Biochemist: The target is an M10 family metallopeptidase C-terminal domain-containing protein from an unclassified Nostoc, possibly just one domain of it.

Target sequence: MANIIGTNGNDTLVGGNGNDTFAFSSYNDGVNSINDFNATNDLIQVSAFGFGGALSTPSLQKSQFTIGTSATTTAQRFIYDNITGALYYDQDGNTGAFTQVKFAQLSAGLSLTNNNFVVV

Starting nanobody, numbered sequentially along the chain: QVKLQESGGGLVQPGESLTLSCAVSVRISSFRLSGWYRQAPGKQREMVASIFNGGTTFYLDSVKGRFTVSRDNTKNTVKLQMNSLKPEDTAIYYCNAWNLINGGAHDYWGQGTQVTVSS

The predicted pose of the binder on its target:
């Protein structure tokens, strides 16, 4: 099992075998690529303070995650584009005060859900 | 059934220390994440300190340098050492154990222990 901390920069993060955790302290520090993310066993850890948005903790609520190109509700915070693999954060969902920000690149076609996120 | 039981809360003066302990009814090493959360009146529950099964720790910024989370796998306990306590640390403190199993998130909570730091 590995706990892998994303840095401020455009890094490629590799977890390898096992149950890996990819940690992000903020969404504004560039885009980290995760080429071997396993949606069955791996986690994206995010800082509630660094991300804001009133995220539920430790478990991200289903209403705070969506698959698509942008948020379609005011509650959505994490957007995974399963065609491109891009992962975005939008601090206010579809209310329009904040523009979504890509903070990670995963593989396309993952069965990513809110259960892959742990909020610390 | 997984049971978590907190102990060690109480009333203290500013600058004093407390140690919280959480007894876990199963092997604590079977959980991917464990730690301590707190909730003050009128506020949302927040992570105070977390420890992954590999030993990596994370802390709320306002407690860094004052609080230390640790895990004892032989005694199946998670501890929070709280030093230099401040009135803003007043809250109910909850122990949590968390796991991801086959894509499903599972978490378990204790009933909480009150920490009160007098103003």
């Amino acid at each position: 099992m590995a706990n892998i901390i994303g840095t401020n920069g455009n890094d490629t993060l590799v977890g390898g075998n096992g149950n890996d955790t990819f940690a992000f302290s903020s969404y504004n520090d560039g885009v980290n690529s995760i080429n071997d993310f396993n949606a069955t066993n791996d986690l994206i850890q995010v800082s509630a303070f660094g991300f804001g948005g009133a995220l539920s903790t430790p478990s991200l609520q289903k209403s705070q995650f969506t698959i698509g190109t942008s948020a379609t509700t005011t509650a959505q915070r994490f957007i995974y584009d399963n065609i491109t693999g891009a992962l975005y954060y939008d601090q206010d969902g579809n209310t329009g005060a904040f523009t979504q920000v890509k903070f990670a690149q995963l593989s396309a076609g993952l069965s990513l859900t809110n259960n892959n996120f742990v909020v610390v | 059934q997984v049971k978590l039981q907190e102990s060690g809360g109480g009333l203290v003066q500013p600058g004093e220390s407390l140690t919280l302990s959480c007894a876990v009814s199963v092997r604590i090493s079977s959980f991917r994440l464990s730690g301590w959360y707190r909730q003050a009146p009128g506020k949302q529950r927040e992570m105070v300190a977390s420890i992954f099964n590999g030993g990596t720790t994370f802390y709320l910024d306002s407690v860094k340098g004052r609080f230390t989370v640790s895990r004892d796998n032989t005694k199946n306990t998670v501890k929070l050492q709280m030093n230099s306590l401040k009135p803003e640390d007043t809250a109910i403190y909850y122990c949590n154990a968390w796991n991801l199993i086959n894509g499903g998130a599972h978490d378990y909570w204790g009933q909480g222990t009150q920490v009160t730091v007098s103003s």

Structural biologist: All the structures and binding outcomes here are computed, and none is measured.

Biochemist: The first step changes the nanobody from R to Y at position 32, S to R at 50 and L to T at 100.

Structural biologist: The modelled interface deteriorates sharply, leaving no reliable pose. Originally, R32 in CDR1 hydrogen-bonds to the target's T21 and the backbone of N19, D20 and N41, while L100 in CDR3 rests against target N41, L43 and N115. Tyrosine probably cannot replace arginine's many hydrogen-bond donors. The start remains the running best.

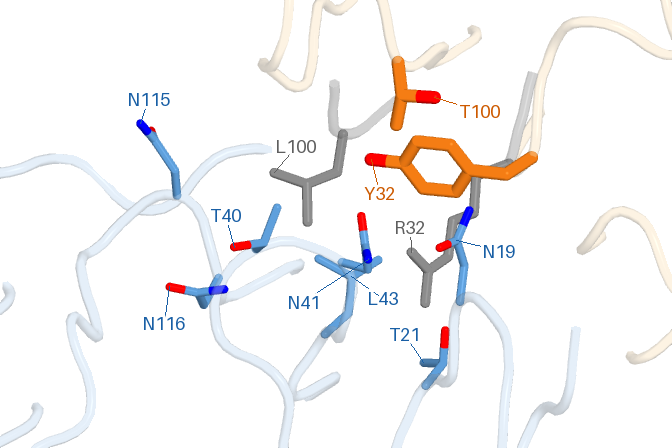
R to Y at 32 and L to T at 100, laid onto the earlier pose near target N19, T21 and L43, with old side chains gray, new ones orange and target residues blue. In every panel, a dashed line is a polar contact in that particular model; some don't hold up in repeat predictions, and the text doesn't count them.

Biochemist: What about L to Y at position 33, F to S at 58, W to S at 98 and L to W at 100?

Structural biologist: This is expected to be a far weaker binder, with uncertain placement. In the running best, W98 in CDR3 covers target L43 and P58 and hydrogen-bonds to S59, and F58 in CDR2 lies against target Q45. Serines would give up much of that coverage.

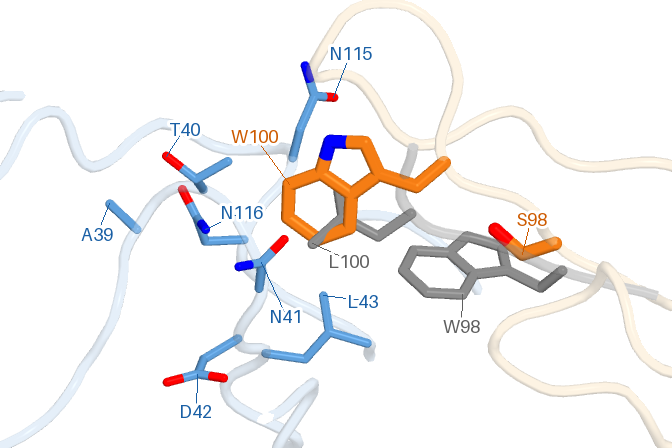
L to W at 100 and W to S at 98, with target N41, L43 and N115.

Biochemist: Next come R to F at position 32, F to Y at 58, N to E at 102 and A to Q at 105.

Structural biologist: The modelled interface deteriorates greatly, and no pose is convincing. Phenylalanine cannot make R32's side-chain hydrogen bonds, though the other edits may contribute.

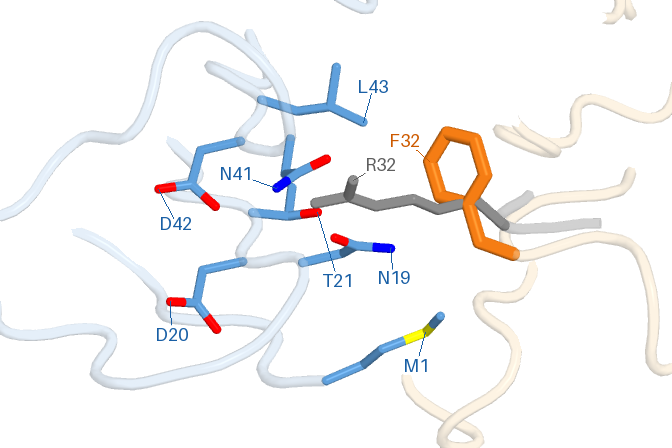
R to F at 32, laid onto the earlier pose beside target N19, D20, T21 and N41.

Biochemist: And L to Q at position 100 with A to S at 105?

Structural biologist: We expect a weaker binder, without a dependable pose. Both original CDR3 residues touch target N115. Polar glutamine may suit the neighbouring target L43 less than leucine does, but the edits aren't separated.

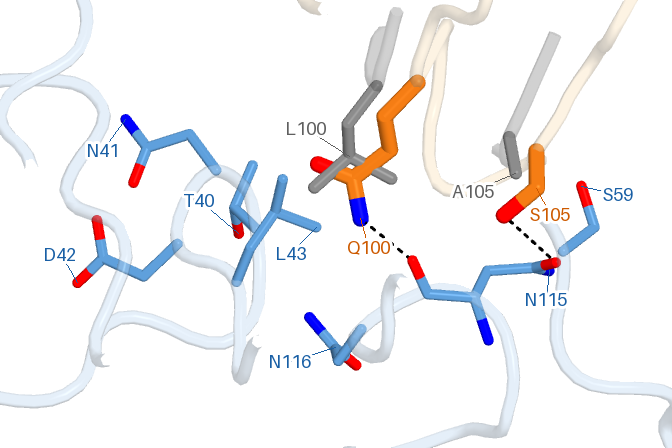
L to Q at 100 and A to S at 105, near target L43 and N115.

Biochemist: Suppose we take L to F at position 33, S to Y at 50, F to Q at 52 and N to S at 96.

Structural biologist: The modelled interface deteriorates, and the placement is unreliable. F52 in CDR2 lies against target T21 and Q45, whereas the other original residues only graze the target. Losing that ring or adding bulk nearby could be responsible.

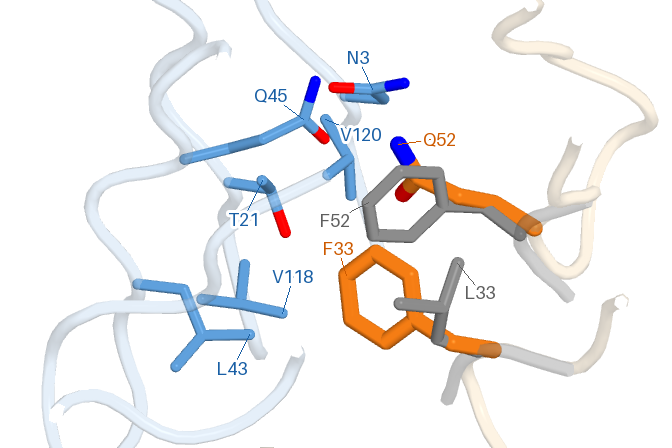
F to Q at 52 and L to F at 33, laid onto the earlier pose near target T21, Q45 and V118.

Biochemist: How about F to L at position 52, N to D at 53, F to N at 58 and L to K at 100?

Structural biologist: Predicted binding is about unchanged, so the start stays. L52 trades target Q45 for N3, D53 meets target M1, and N58 hydrogen-bonds to target Q45 and touches V120. K100 leaves target L43 but hydrogen-bonds to the backbone of A39 and T40. Gains and losses may cancel.

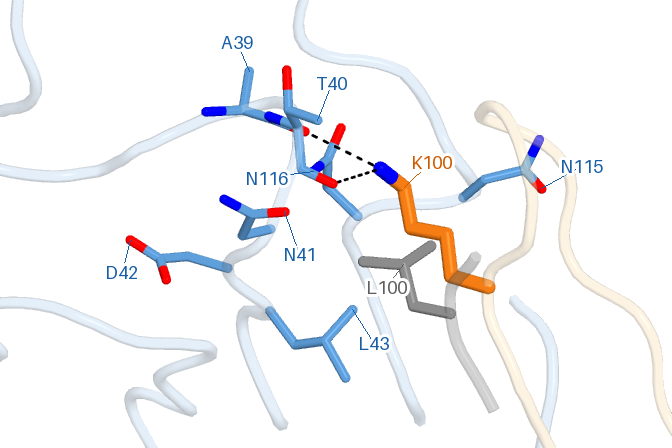
L to K at 100, with target A39, T40, L43 and N115.

Biochemist: Then R to G at position 32, F to Y at 58 and W to R at 98?

Structural biologist: A much weaker binder is expected, with no trustworthy pose. Glycine removes the R32 side chain entirely, and R98 would bring charge to the nonpolar patch at target L43 and P58.

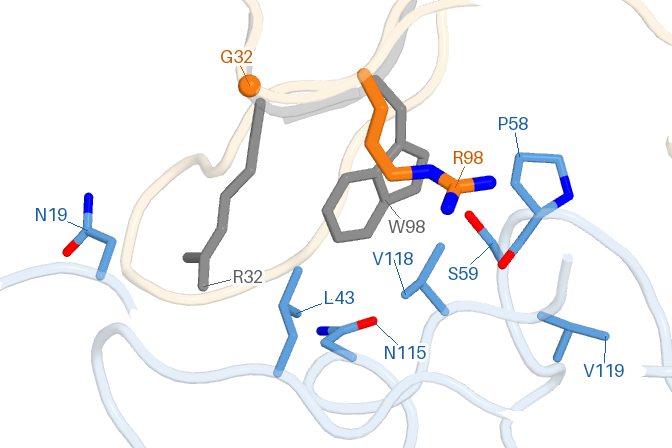
W to R at 98 and R to G at 32, laid onto the earlier pose near target N19, L43 and P58.

Biochemist: Take S to N at position 50, N to R at 53, L to K at 100 and G to S at 103.

Structural biologist: The modelled interface deteriorates severely and has no settled pose. The backbone of the original G103 hydrogen-bonds to target T40 and N115, which serine might disturb. K100 was accommodated earlier, so the other edits or their combination are likelier causes.

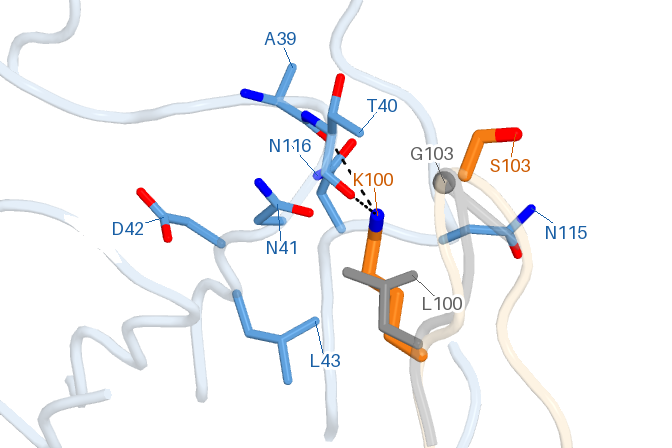
L to K at 100 and G to S at 103, beside target T40 and N115.

Biochemist: What follows from W to F at position 98, G to E at 104 and A to S at 105?

Structural biologist: The modelled interface improves greatly, making this the running best. F98 loses the hydrogen bond to target S59 but still covers L43 and P58 and now reaches V118, so the smaller ring may fit better. S105 adds a hydrogen bond to target N115, which E104 only brushes. The binder's D107 also gains one to target S59. No edit can take sole credit.

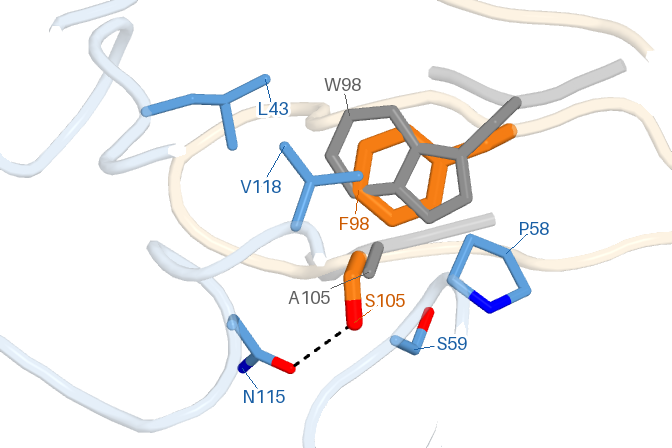
W to F at 98 and A to S at 105, with target L43, P58, N115 and V118.

Biochemist: From there, R to N at position 32, S to V at 50, L to F at 100 and S to Y at 105?

Structural biologist: It is expected to be a far weaker binder, and its pose is doubtful. Asparagine is polar but probably too short to span R32's partners, and the new rings might crowd target N115.

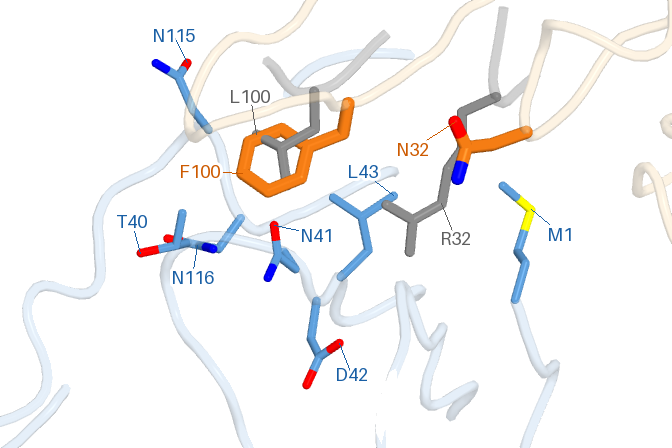
L to F at 100 and R to N at 32, near target N41, L43 and N115.

Biochemist: Now S to L at position 34 and F to N at 58.

Structural biologist: A stronger binder is expected, and both edits carry forward. N58 keeps touching target V120 but loses the ring's contact with Q45. Nearby, the binder's T56 gains a hydrogen bond to target N3 and N53 meets target M1, while contact with target I4 goes. Position 34 has no stable target contact before or after. A CDR2 adjustment may help, but the cause is unclear.

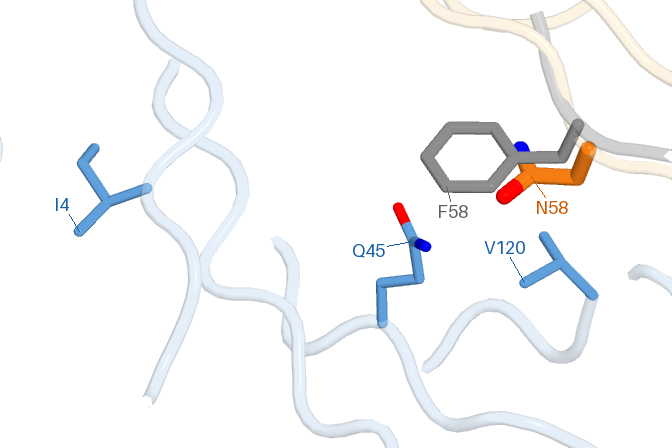
F to N at 58, with target I4, Q45 and V120.

Biochemist: What of N to H at position 58, L to R at 100 and S to N at 105?

Structural biologist: The modelled interface deteriorates markedly. H58 adds a hydrogen bond to target Q45, R100 bonds to the backbone of target A39, T40 and N115, and N105 also bonds to N115. However, the binder's G103 loses its bond to N115, and its T56 and N53 lose their holds on target N3 and M1. New hydrogen bonds may not repay the disruption.

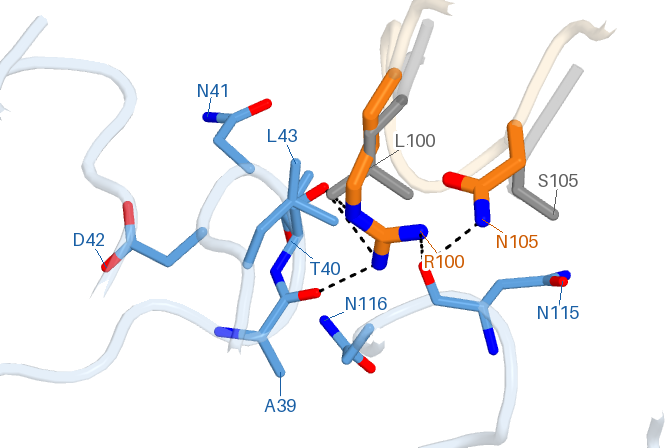
L to R at 100 and S to N at 105, with target A39, T40 and N115.

Biochemist: And F to L at position 52, N to D at 102 and D to T at 107?

Structural biologist: That gives what should be a weaker binder in the model. L52 again exchanges target Q45 for N3, and the binder's N96 loses target P58. T107 keeps the bond to target S59, and position 102 still just grazes T40. Reduced packing is a plausible cause.

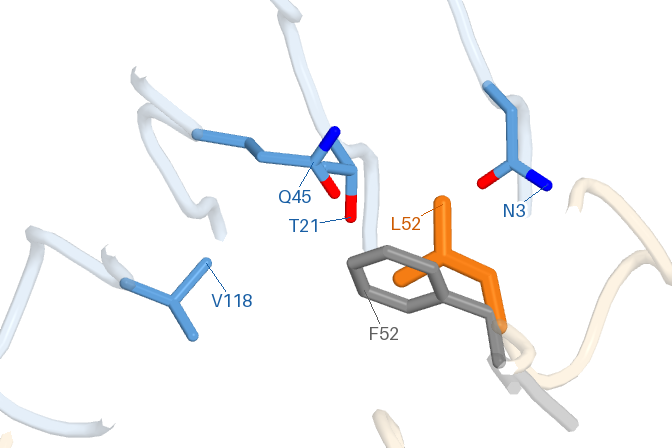
F to L at 52, among target N3, T21, Q45 and V118.

Biochemist: Consider R to T at position 32, L to D at 33 and F to S at 98.

Structural biologist: The modelled interface deteriorates heavily, with no credible pose. Threonine lacks arginine's reach, serine would uncover target L43 and V118, and D33 would put charge near target valines.

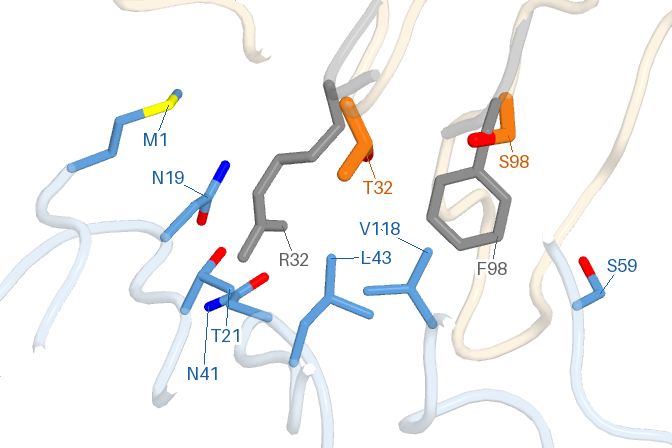
R to T at 32 and F to S at 98, laid onto the earlier pose near target T21, L43 and V118.

Biochemist: What about R to L at position 32, L to A at 33 and F to M at 98?

Structural biologist: Again a much weaker binder is expected, without a reliable placement. Methionine keeps position 98 nonpolar, but leucine cannot supply R32's hydrogen bonds, so we cannot judge methionine alone.

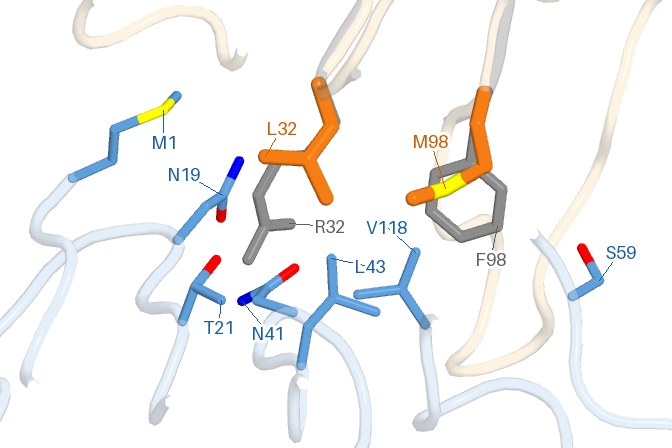
R to L at 32 and F to M at 98, laid onto the earlier pose near target N19, T21 and L43.

Biochemist: Next, N to Y at position 58, G to A at 103 and D to E at 107.

Structural biologist: The modelled interface holds about level, and the running best stays. Y58 adds a hydrogen bond to target Q45, A103 retains the backbone bonds to target T40 and N115, and E107 still bonds to target S59. The binder's T56 loses its bond to target N3. These substitutions seem tolerated together.

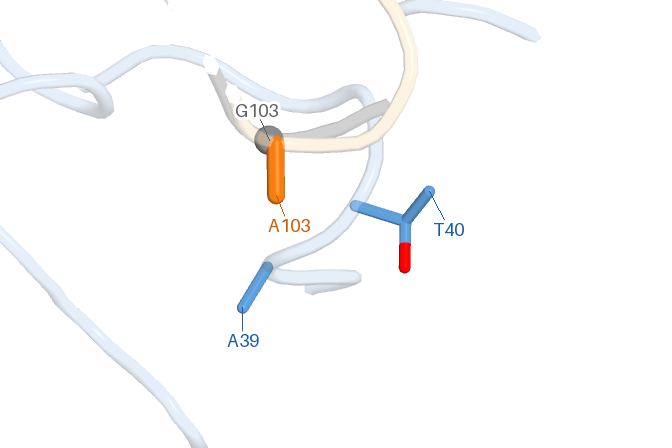
G to A at 103, beside target A39 and T40.

Biochemist: How do F to I at position 31, G to S at 54, N to F at 96 and H to Y at 106 fare?

Structural biologist: The modelled interface improves, and all are kept in the running best. S54 in CDR2 forms a hydrogen bond to target N3 as the binder's T56 loses its own. F96 in CDR3 offers target P58 an aromatic face, which often suits proline, and framework Y37 gains a bond to target T57. Positions 31 and 106 make no lasting target contact. The credit cannot be divided.

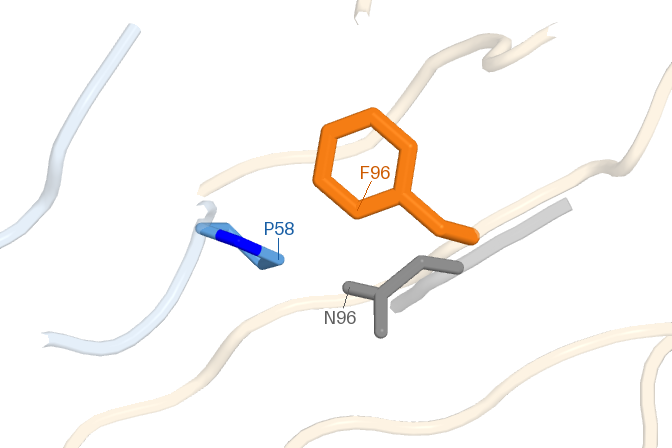
N to F at 96, with target P58.

Biochemist: Then S to N at position 50, F to T at 98, S to A at 105 and D to N at 107?

Structural biologist: Expect a far weaker binder, with no secure pose. Threonine probably cannot cover target L43, P58 and V118 as F98 does, and alanine lacks the hydroxyl S105 offers target N115.

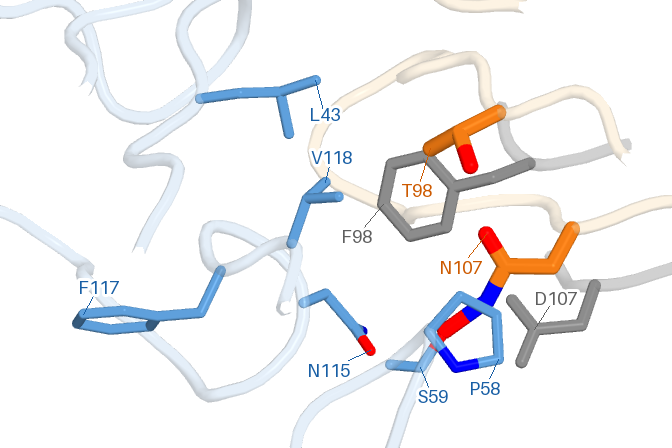
F to T at 98 and D to N at 107, near target L43, P58, S59 and V118.

Biochemist: Which design is best overall, and what does this target want?

Structural biologist: The best carries I31, L34, S54, N58, F96, F98, E104, S105 and Y106. It has a confidently modelled interface and is expected to be a much stronger binder than the start.

Its sequence: QVKLQESGGGLVQPGESLTLSCAVSVRISSIRLLGWYRQAPGKQREMVASIFNSGTTNYLDSVKGRFTVSRDNTKNTVKLQMNSLKPEDTAIYYCFAFNLINGESYDYWGQGTQVTVSS

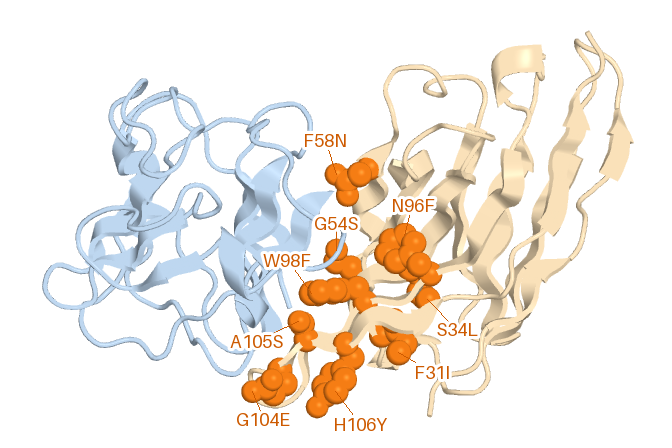
The final complex, with target pale blue, binder pale orange and side chains that differ from the start as orange spheres.

Structural biologist: The predictions favor arginine at binder position 32, bonding to target T21 and nearby backbone. Every variant replacing it fares far worse, though always with other edits. They favor aromatic coverage of target L43, P58 and V118 by F98, with F96 and framework Y37 and W109 also around P58. The binder's L100 suits target L43, and its F52 suits target T21 and Q45.

Around these, the favored binder residues are polar: S54 for target N3, N58 for Q45, E104 and S105 for N115, and D107 for S59. Position 103 stays small, its backbone bonding to target T40. The predictions argue against losing R32, putting small polar or charged residues at 98, or trading existing packing for extra hydrogen bonds.